# Redesigning a minibinder against ribonuclease H

The target is ribonuclease H from Eubacteriales.

Target sequence: MAKKKIYAVRKGHKTGLFYTWDECKKAVHGYSGAEYKGFLTKEEAEAFLNIGAAKTTTNKNSSTTTSVDSTALTTSTSDRLVVYVDGSFDVSIQKYSFGCVILLEDGRIIERSGNGEEPELLAIRNVAGEMHGAMYAVQWAFENGYFSVVIHYDYEGIEKWATGVWSAKNPHTKKYAAFMKRMQEKIEVIFQKVKAHSGDFYNERVDKLAKKALVEGHGIPDVDVYREKNRK

Starting binder: SDEFFAEVLEAAEDSFENPEAFLDLLDEYIDDVEEDGDNDFEQFLQFLKNDLKNNSNVDPAEVFSDLYKVFFKDFFEEFLEEDEQ

The two are predicted to dock like this:
């Protein structure tokens, strides 16, 4: 008959396990940044809760909510890098591309981009590039000595695969999710979805960079060390 | 469900002359997906929406058909057989 699901709410008005969709919906409806997922077994649902809870266990009064204001999301510091990412795709040339617009504390902007043509990645179009942009941004921040990175992105899966809210089922989305999970153990990653139709200056800039990279790129570049003092 | 797929495809076909109206319908369909938080259909609808936002001169029904084949013939179904590793 109907499959019974157990719903785990990691972030919402109420957290924990819910055994009906109606109760889960009440717990997440209208909550900005809600994290929840349905499972066929209680064990899986509890594992989903514990992934989020593992980082907040001993000191209940301090969760991961060092409160993040709008300035912290759009202004880089020596410890936190702000990056805008985007991907592009053109079936006529059989390429996808990525762009990264990296904002430095002193107001300088670093642009990085590349392209690729792997058939499996072409099948997921511009999302292939957006995944590469996010991975590039995180690795660039880590290799250059930052302790956190804010990633401004468009496609929902960039965050949801990385946090485990969405199951990654394609080999390339699995690689993305695994990479981002590993990196989140080394560097704080903050996801900020760009609002549709907002006219965000840096989002428009990275979109143009990604489109240009479709033809002007020469593969996926290695991450470069920008800050000499952080050479490993 | 199959019935929901047919509804979304029909809406895509009916939106041939007004692709932006279809983007609004996609937002409503995404909100209406009952499987919470993680289901293949929500991921597909989000993909379709993202692709149509980036390609304004395309037929939504054609994009739907192409992405459906990719997601449900090549990605979702194929990986279910090998997902046990």
């Amino acid at each position: 008959m109907a499959k019974k699901k157990i719903y785990a709410v990691r972030k919402g008005h109420k957290t924990g396990l819910f055994y009906t969709w109606d109760e889960c919906k009440k717990a997440v409806h209208g909550y900005s940044g809600a994290e929840y997922k349905g499972f066929l077994t209680k064990e899986e649902a509890e594992a989903f809760l514990n992934i989020g809870a593992a980082k907040t266990t001993t000191n209940k009064n301090s969760s991961t909510t060092t409160s993040v204001d709008s300035t912290a999301l759009t202004t880089s510091t020596s410890d936190r890098l702000v990056v805008y990412v985007d991907g592009s795709f053109d079936v006529s040339i059989q390429k996808y591309s990525f762009g990264c617009v990296i904002l430095l504390e002193d107001g300088r902007i670093i642009e990085r981009s590349g392209n690729g043509e792997e058939p499996e990645l072409l099948a997921i179009r511009n999302v292939a590039g957006e995944m590469h942009g996010a991975m590039y941004a995180v690795q660039w921040a880590f290799e250059n000595g930052y302790f956190s990175v804010v990633i401004h992105y468009d496609y929902e899966g960039i965050e949801k695969w990385a946090t485990g809210v969405w199951s990654a089922k394609n080999p390339h989305t699995k690689k993305y999710a695994a990479f981002m999970k590993r990196m989140q153990e080394k560097i704080e990653v903050i996801f900020q979805k760009v609002k549709a139709h907002s006219g965000d200056f840096y989002n428009e800039r990275v979109d143009k960079l990604a489109k240009k990279a479709l033809v002007e790129g020469h593969g996926i570049p290695d991450v470069d060390v920008y800050r000499e003092k952080n050479r490993k | 469900s199959d019935e929901f797929f047919a509804e979304v495809l029909e809406a895509a076909e009916d939106s041939f002359e007004n692709p932006e109206a279809f983007l609004d319908l996609l937002d409503e369909y995404i909100d209406d997906v009952e499987e919470d938080g993680d289901n293949d259909f929500e991921q597909f609808l989000q993909f379709l929406k993202n692709d149509l936002k980036n390609n304004s001169n395309v037929d939504p029904a054609e994009v739907f058909s192409d992405l459906y084949k990719v997601f449900f013939k090549d990605f979702f179904e194929e990986f279910l057989e090998e997902d046990e590793q």

All structures and binding outcomes here come from computation rather than measurement.

## 1. What do Q46S and N54K do to the starting binder?

The binder's Gln46 rests against the target's Glu156 and Trp166, while its Asn54, on the same helix, only grazes the target's Asn126.

This variant is predicted to bind better and becomes the working design. Ser46 hydrogen-bonds to Glu156 and still touches Trp166. Lys54 forms a salt bridge with the target's Asp86 and a hydrogen bond to the backbone of Gly87. Both plausibly suit these acidic surroundings, though their effects can't be separated.

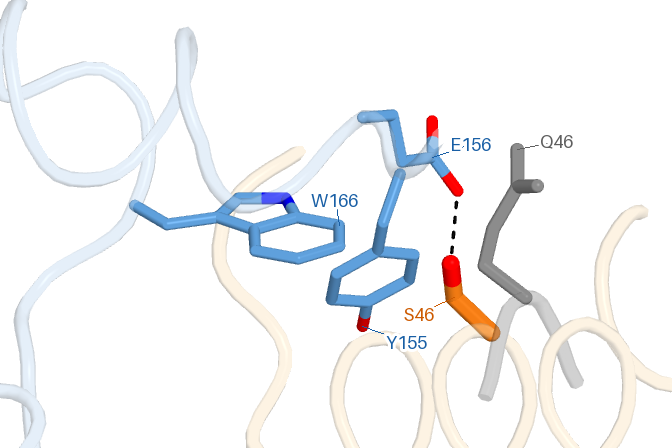
Q46S beside Tyr155, Glu156 and Trp166, with the old side chain gray, the new one orange and target residues blue. The close-ups each come from a single predicted structure, whose polar contacts are dashed; some don't hold up in repeat predictions, and the text doesn't count them.

## 2. How does the binder take E34R, D38K, F47Y and K54H?

Glu34 touches the target's Trp21, and Asp38 has no stable partner. Phe47 lies against the target's Ile124, Val127, Tyr155 and Trp161, and Lys54 pairs with Asp86.

Computed binding goes down. The binder shifts, and Tyr47 adds a hydrogen bond to the Ile124 backbone, but His54 loses the salt bridge. Arg34 pairs with the target's Glu156 yet sits near its positive Lys160. The lost bridge or that repulsion may be responsible.

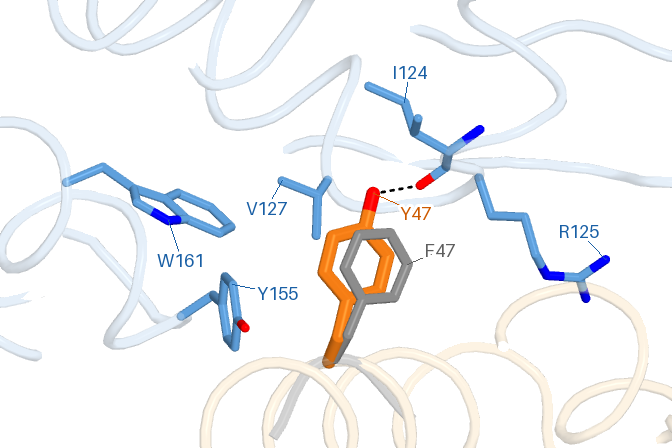
F47Y among the target's Ile124, Val127, Tyr155 and Trp161, with the old binder overlaid on the new pose.

## 3. What comes of N50Q alone?

Asn50, on the binder's third helix, leans on the target's Tyr155.

The change is predicted to weaken binding. Gln50 keeps that contact and adds a hydrogen bond to the target's Asp154, so the contacts don't explain the drop.

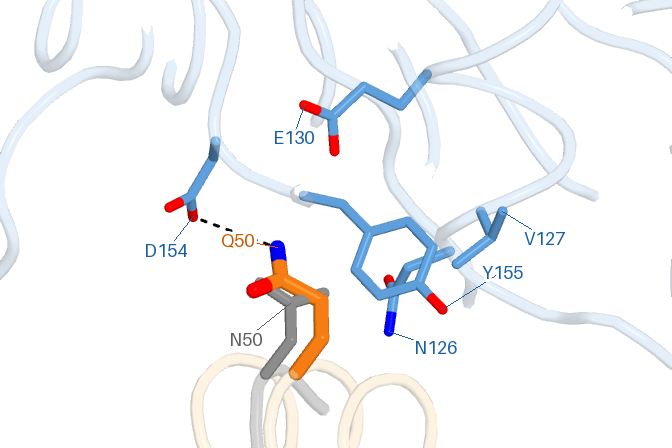
N50Q near the target's Glu130, Asp154 and Tyr155.

## 4. What about D36A with S46Q?

Asp36, on the second helix, forms a salt bridge with the target's Lys5. Ser46 hydrogen-bonds to the target's Glu156.

The variant is predicted to bind worse. Both interactions disappear as the binder moves, leaving Gln46 against Trp166. This fits a preference for serine at 46, but losing Asp36 could matter too.

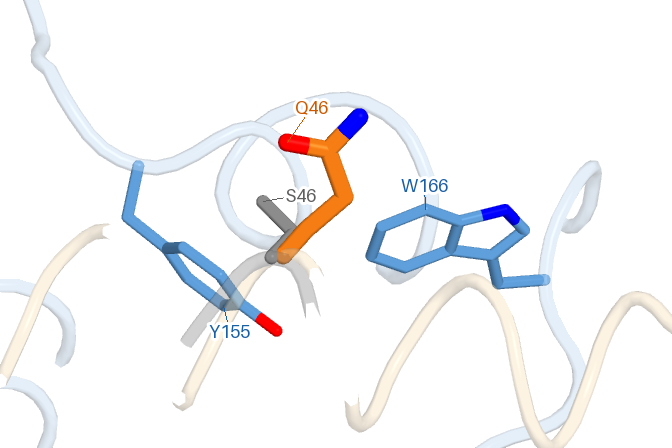
S46Q by the target's Tyr155 and Trp166, with the old binder overlaid on the new pose.

## 5. How does Q43V fare?

The binder's Gln43 lies on the target's Trp166 and hydrogen-bonds to Trp161 and the backbone of Ser167.

Computed binding falls. Val43 touches both tryptophans, but its hydrocarbon side chain can make neither hydrogen bond. Those bonds are probably worth more here than the nonpolar contact.

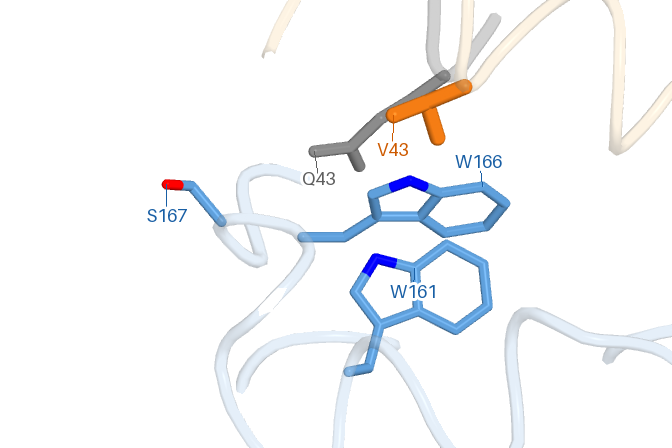
Q43V beside the target's Trp161, Trp166 and Ser167.

## 6. What follows from E35M, D40S, E42Q and Q43S?

Glu35 contacts the target's Tyr7 and Trp21, Asp40 pairs with its Lys169, and Glu42 brushes its Trp166. Gln43 bridges the target's Trp161 and Ser167.

This variant is predicted to bind far worse, with no reliable placement on the target. Shortening Gln43 and removing the charge at 40 are both plausible causes.

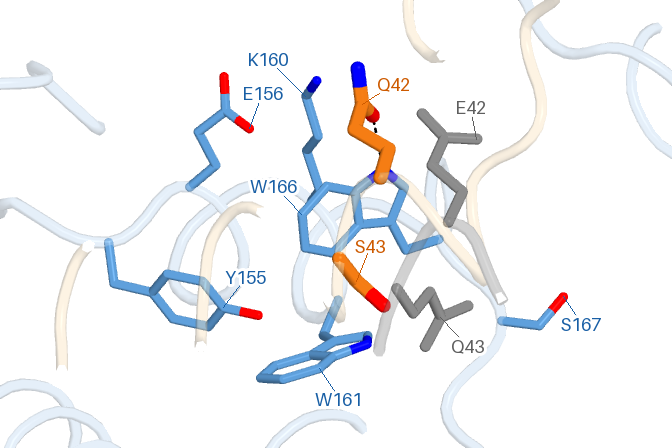
Q43S and E42Q near the target's Trp161, Trp166 and Ser167.

## 7. Where do E17D, N39E, F47V and N50Q lead?

Glu17 and Asn39 have no lasting contact with the target. Phe47 sits against the target's Ile124, Val127, Tyr155 and Trp161, and Asn50 touches Tyr155.

Computed binding goes up, making this the working design. Asp17 remains uninvolved, while Glu39 meets the target's Trp166 and hydrogen-bonds to the Ser167 backbone. Val47 touches Val127, Gln50 bonds to the target's Glu130 and Asp154, and the binder's Ser46 gains a hydrogen bond to Tyr155.

The smaller valine may let the helix settle differently. N50Q was unfavorable alone, so either its setting matters or the other changes outweigh it.

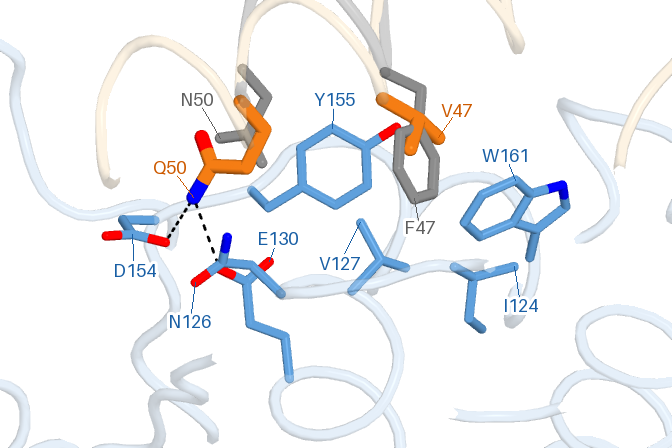
F47V and N50Q near the target's Val127, Glu130, Asp154 and Tyr155.

## 8. What happens with Q43N and N55P?

Gln43 holds its hydrogen bonds to the target's Trp161 and Ser167. Asn55, in the loop after the third helix, skims the target's Phe89 and Asn126.

The pair is predicted to weaken binding sharply, and no trustworthy complex emerges. Asparagine keeps the amide but is one carbon shorter, perhaps too short to span both partners. Proline could also distort the loop.

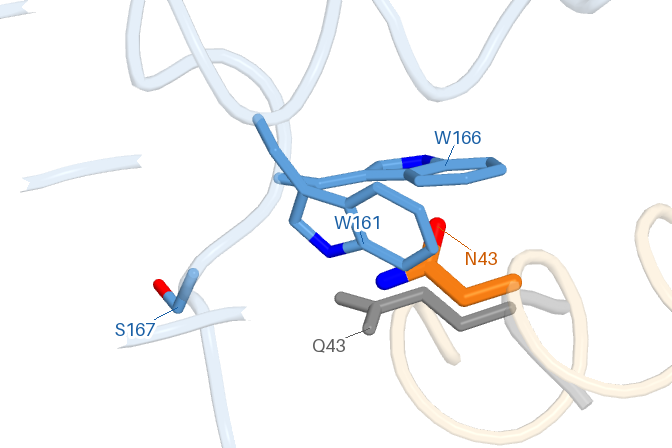
Q43N by the target's Trp161, Trp166 and Ser167, with the variant overlaid on the earlier pose.

## 9. What is the effect of E39Q and V70L?

Glu39 contacts the target's Trp166 and Ser167. Val70, on the fourth helix, touches the target's Ala123.

Computed binding stays about level, so neither change is kept. In a shifted pose, Gln39 hydrogen-bonds to the backbone of the target's Val165 and Ser167, and Leu70 also reaches Ile124. Position 39 may not need a charge.

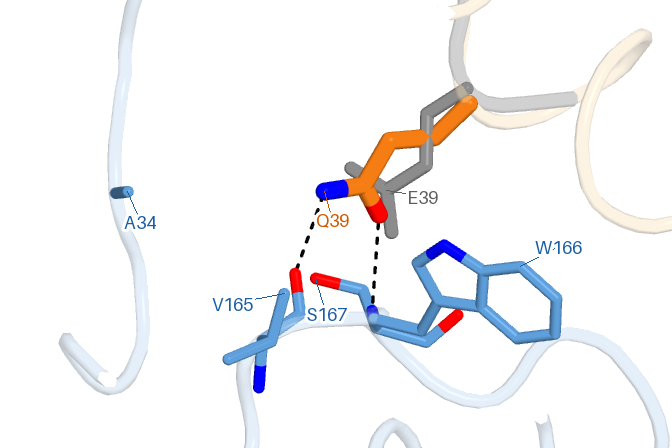
E39Q near the target's Val165, Trp166 and Ser167, with the old binder overlaid on the new pose.

## 10. How do E34D and Q43S play out?

Glu34 now forms a salt bridge with the target's Lys160, and Gln43 still links its Trp161 and Ser167.

The variant is predicted to bind much worse. Asp34 has no stable contact, and Ser43 touches both tryptophans but loses glutamine's hydrogen bonds. Both side chains are probably too short for their former partners.

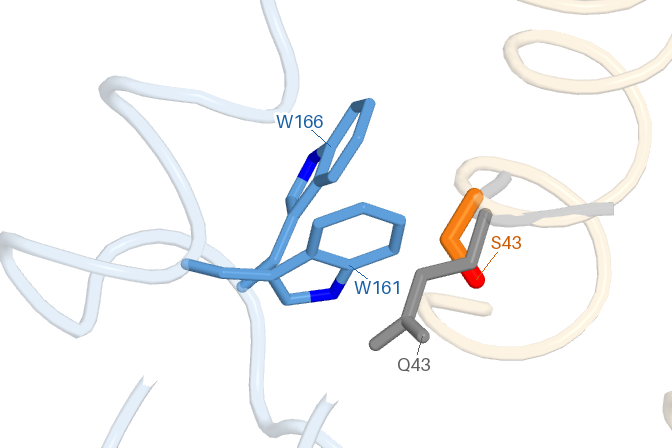
Q43S beside the target's Trp161 and Trp166, with the old binder overlaid on the new pose.

## 11. What do K54D and L67F bring?

Lys54 forms salt bridges with the target's Asp86 and Glu130. Leu67, on the fourth helix, lies against the target's Arg125.

Computed binding drops steeply. Asp54 hydrogen-bonds to the target's Asn126 but loses both bridges and sits near the negative Asp154. Phe67 adds contact with Ile124, while the shifted binder loses hydrogen bonds to Tyr155. Putting an acid among acids is the likelier cause, though it isn't tested alone.

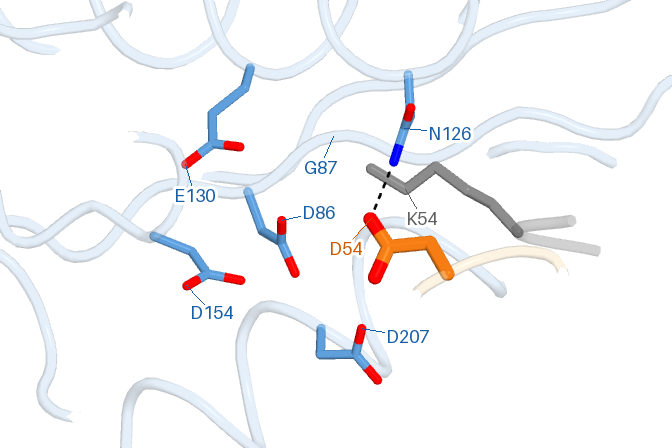
K54D near the target's Asp86, Asn126, Glu130 and Asp154.

## 12. And Q50N with V58E?

Gln50 hydrogen-bonds to the target's Glu130 and Asp154, while the loop residue Val58 hardly reaches the target's Arg125.

Predicted binding is essentially unchanged, and the working design stands. Asn50 keeps the bond to Glu130 but not to Asp154, and Glu58 gains a salt bridge with Arg125. The effects may cancel, or both may be small.

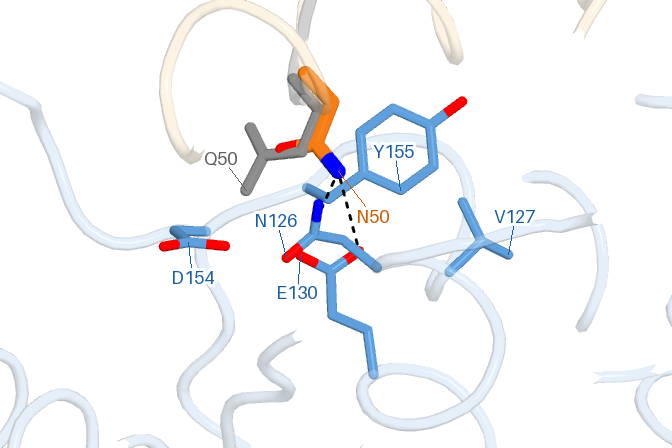
Q50N near the target's Glu130, Asp154 and Tyr155, with the old binder overlaid on the new pose.

## 13. What does D51I do?

Asp51, on the third helix, forms a salt bridge with the target's Arg125 and hydrogen bonds with its Asn126.

The change is predicted to strengthen binding and joins the working design. Ile51 rests on the target's Ile124 and Arg125. As the binder shifts, its Val47 moves from Val127 to Trp161, and its Asn55 takes up hydrogen bonding to Asn126. Burying a charge costs favorable contact with water, so a nonpolar side chain may suit this spot better despite the lost bridge.

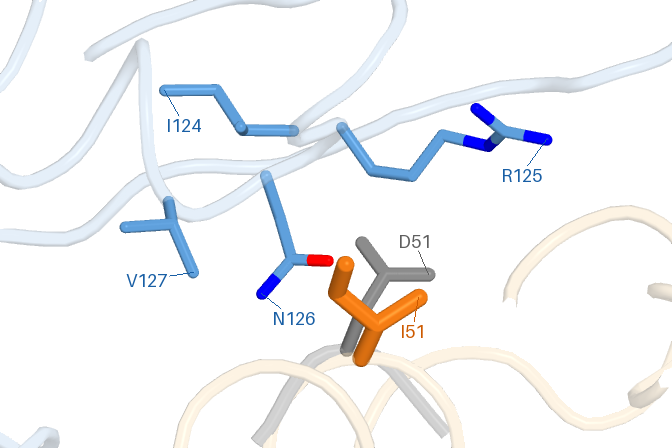
D51I beside the target's Ile124, Arg125 and Asn126, with the old binder overlaid on the new pose.

## 14. What results from E35D and Q43R?

Glu35 now has no stable partner. Gln43 sits against the target's Trp161 and Trp166, bonded to Trp161 and Ser167.

This variant is predicted to bind far worse and cannot be placed with confidence. Arginine is the stronger suspect: it is bulkier and positively charged, and cannot accept a hydrogen bond as glutamine can.

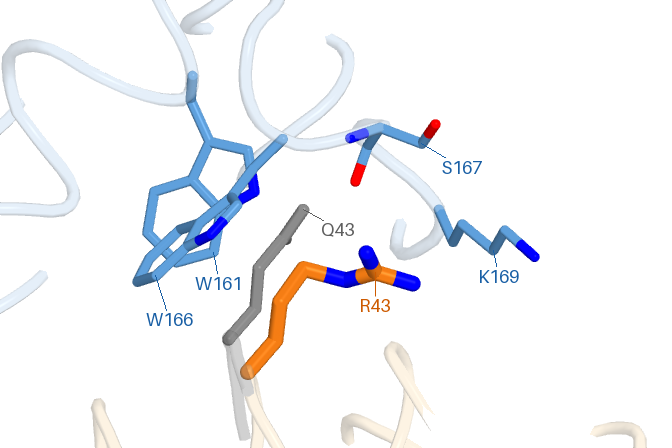
Q43R near the target's Trp161, Trp166, Ser167 and Lys169.

## 15. What about N18G, L25H, E28R and E62Q?

Asn18, Leu25 and Glu28 make no lasting contact with the target, and Glu62 only grazes the target's Arg125.

Computed binding goes down, and the changes are dropped. The pose moves, but the new residues are just as uninvolved, so their contacts offer no explanation.

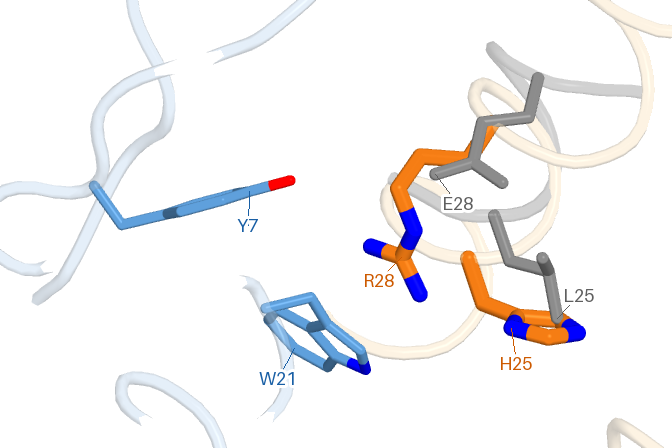
E28R and L25H with the target's Tyr7 and Trp21, the old binder overlaid on the new pose.

## What does this target want from a binder?

The best design is variant 13, which carries E17D, N39E, Q46S, F47V, N50Q, D51I and N54K and is predicted to bind far better than the starting binder.

Final binder: SDEFFAEVLEAAEDSFDNPEAFLDLLDEYIDDVEEDGDEDFEQFLSVLKQILKKNSNVDPAEVFSDLYKVFFKDFFEEFLEEDEQ

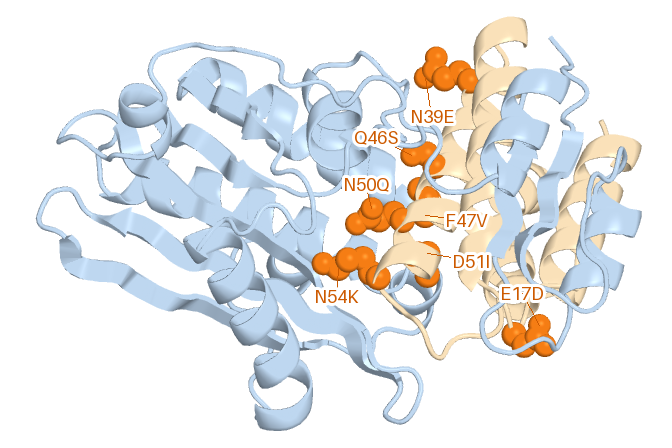
The final complex, with the target pale blue, the binder pale orange and side chains that differ from the start as orange spheres.

The predictions favor an interface carried by the binder's third helix. They most consistently favor glutamine at 43, bonded to the target's Trp161 and Ser167 backbone, since every variant replacing it loses ground. Nearby they support a polar residue at 39, an acid at 40 facing the target's Lys169, and a small hydroxyl at 46 for its Tyr155 and Glu156.

Further along, they favor a compact nonpolar residue at 47, an amide at 50, isoleucine at 51 against the target's Ile124, and lysine at 54 for its Asp86. Of these, only the gain at 51 is shown in isolation. The fourth helix backs them up, with Asp66 pairing with the target's Arg125, and Leu67 and Val70 covering its Ile124.

The predictions argue against replacing Gln43, placing a negative charge at 54, or assuming that an extra hydrogen bond or a change away from the interface is harmless.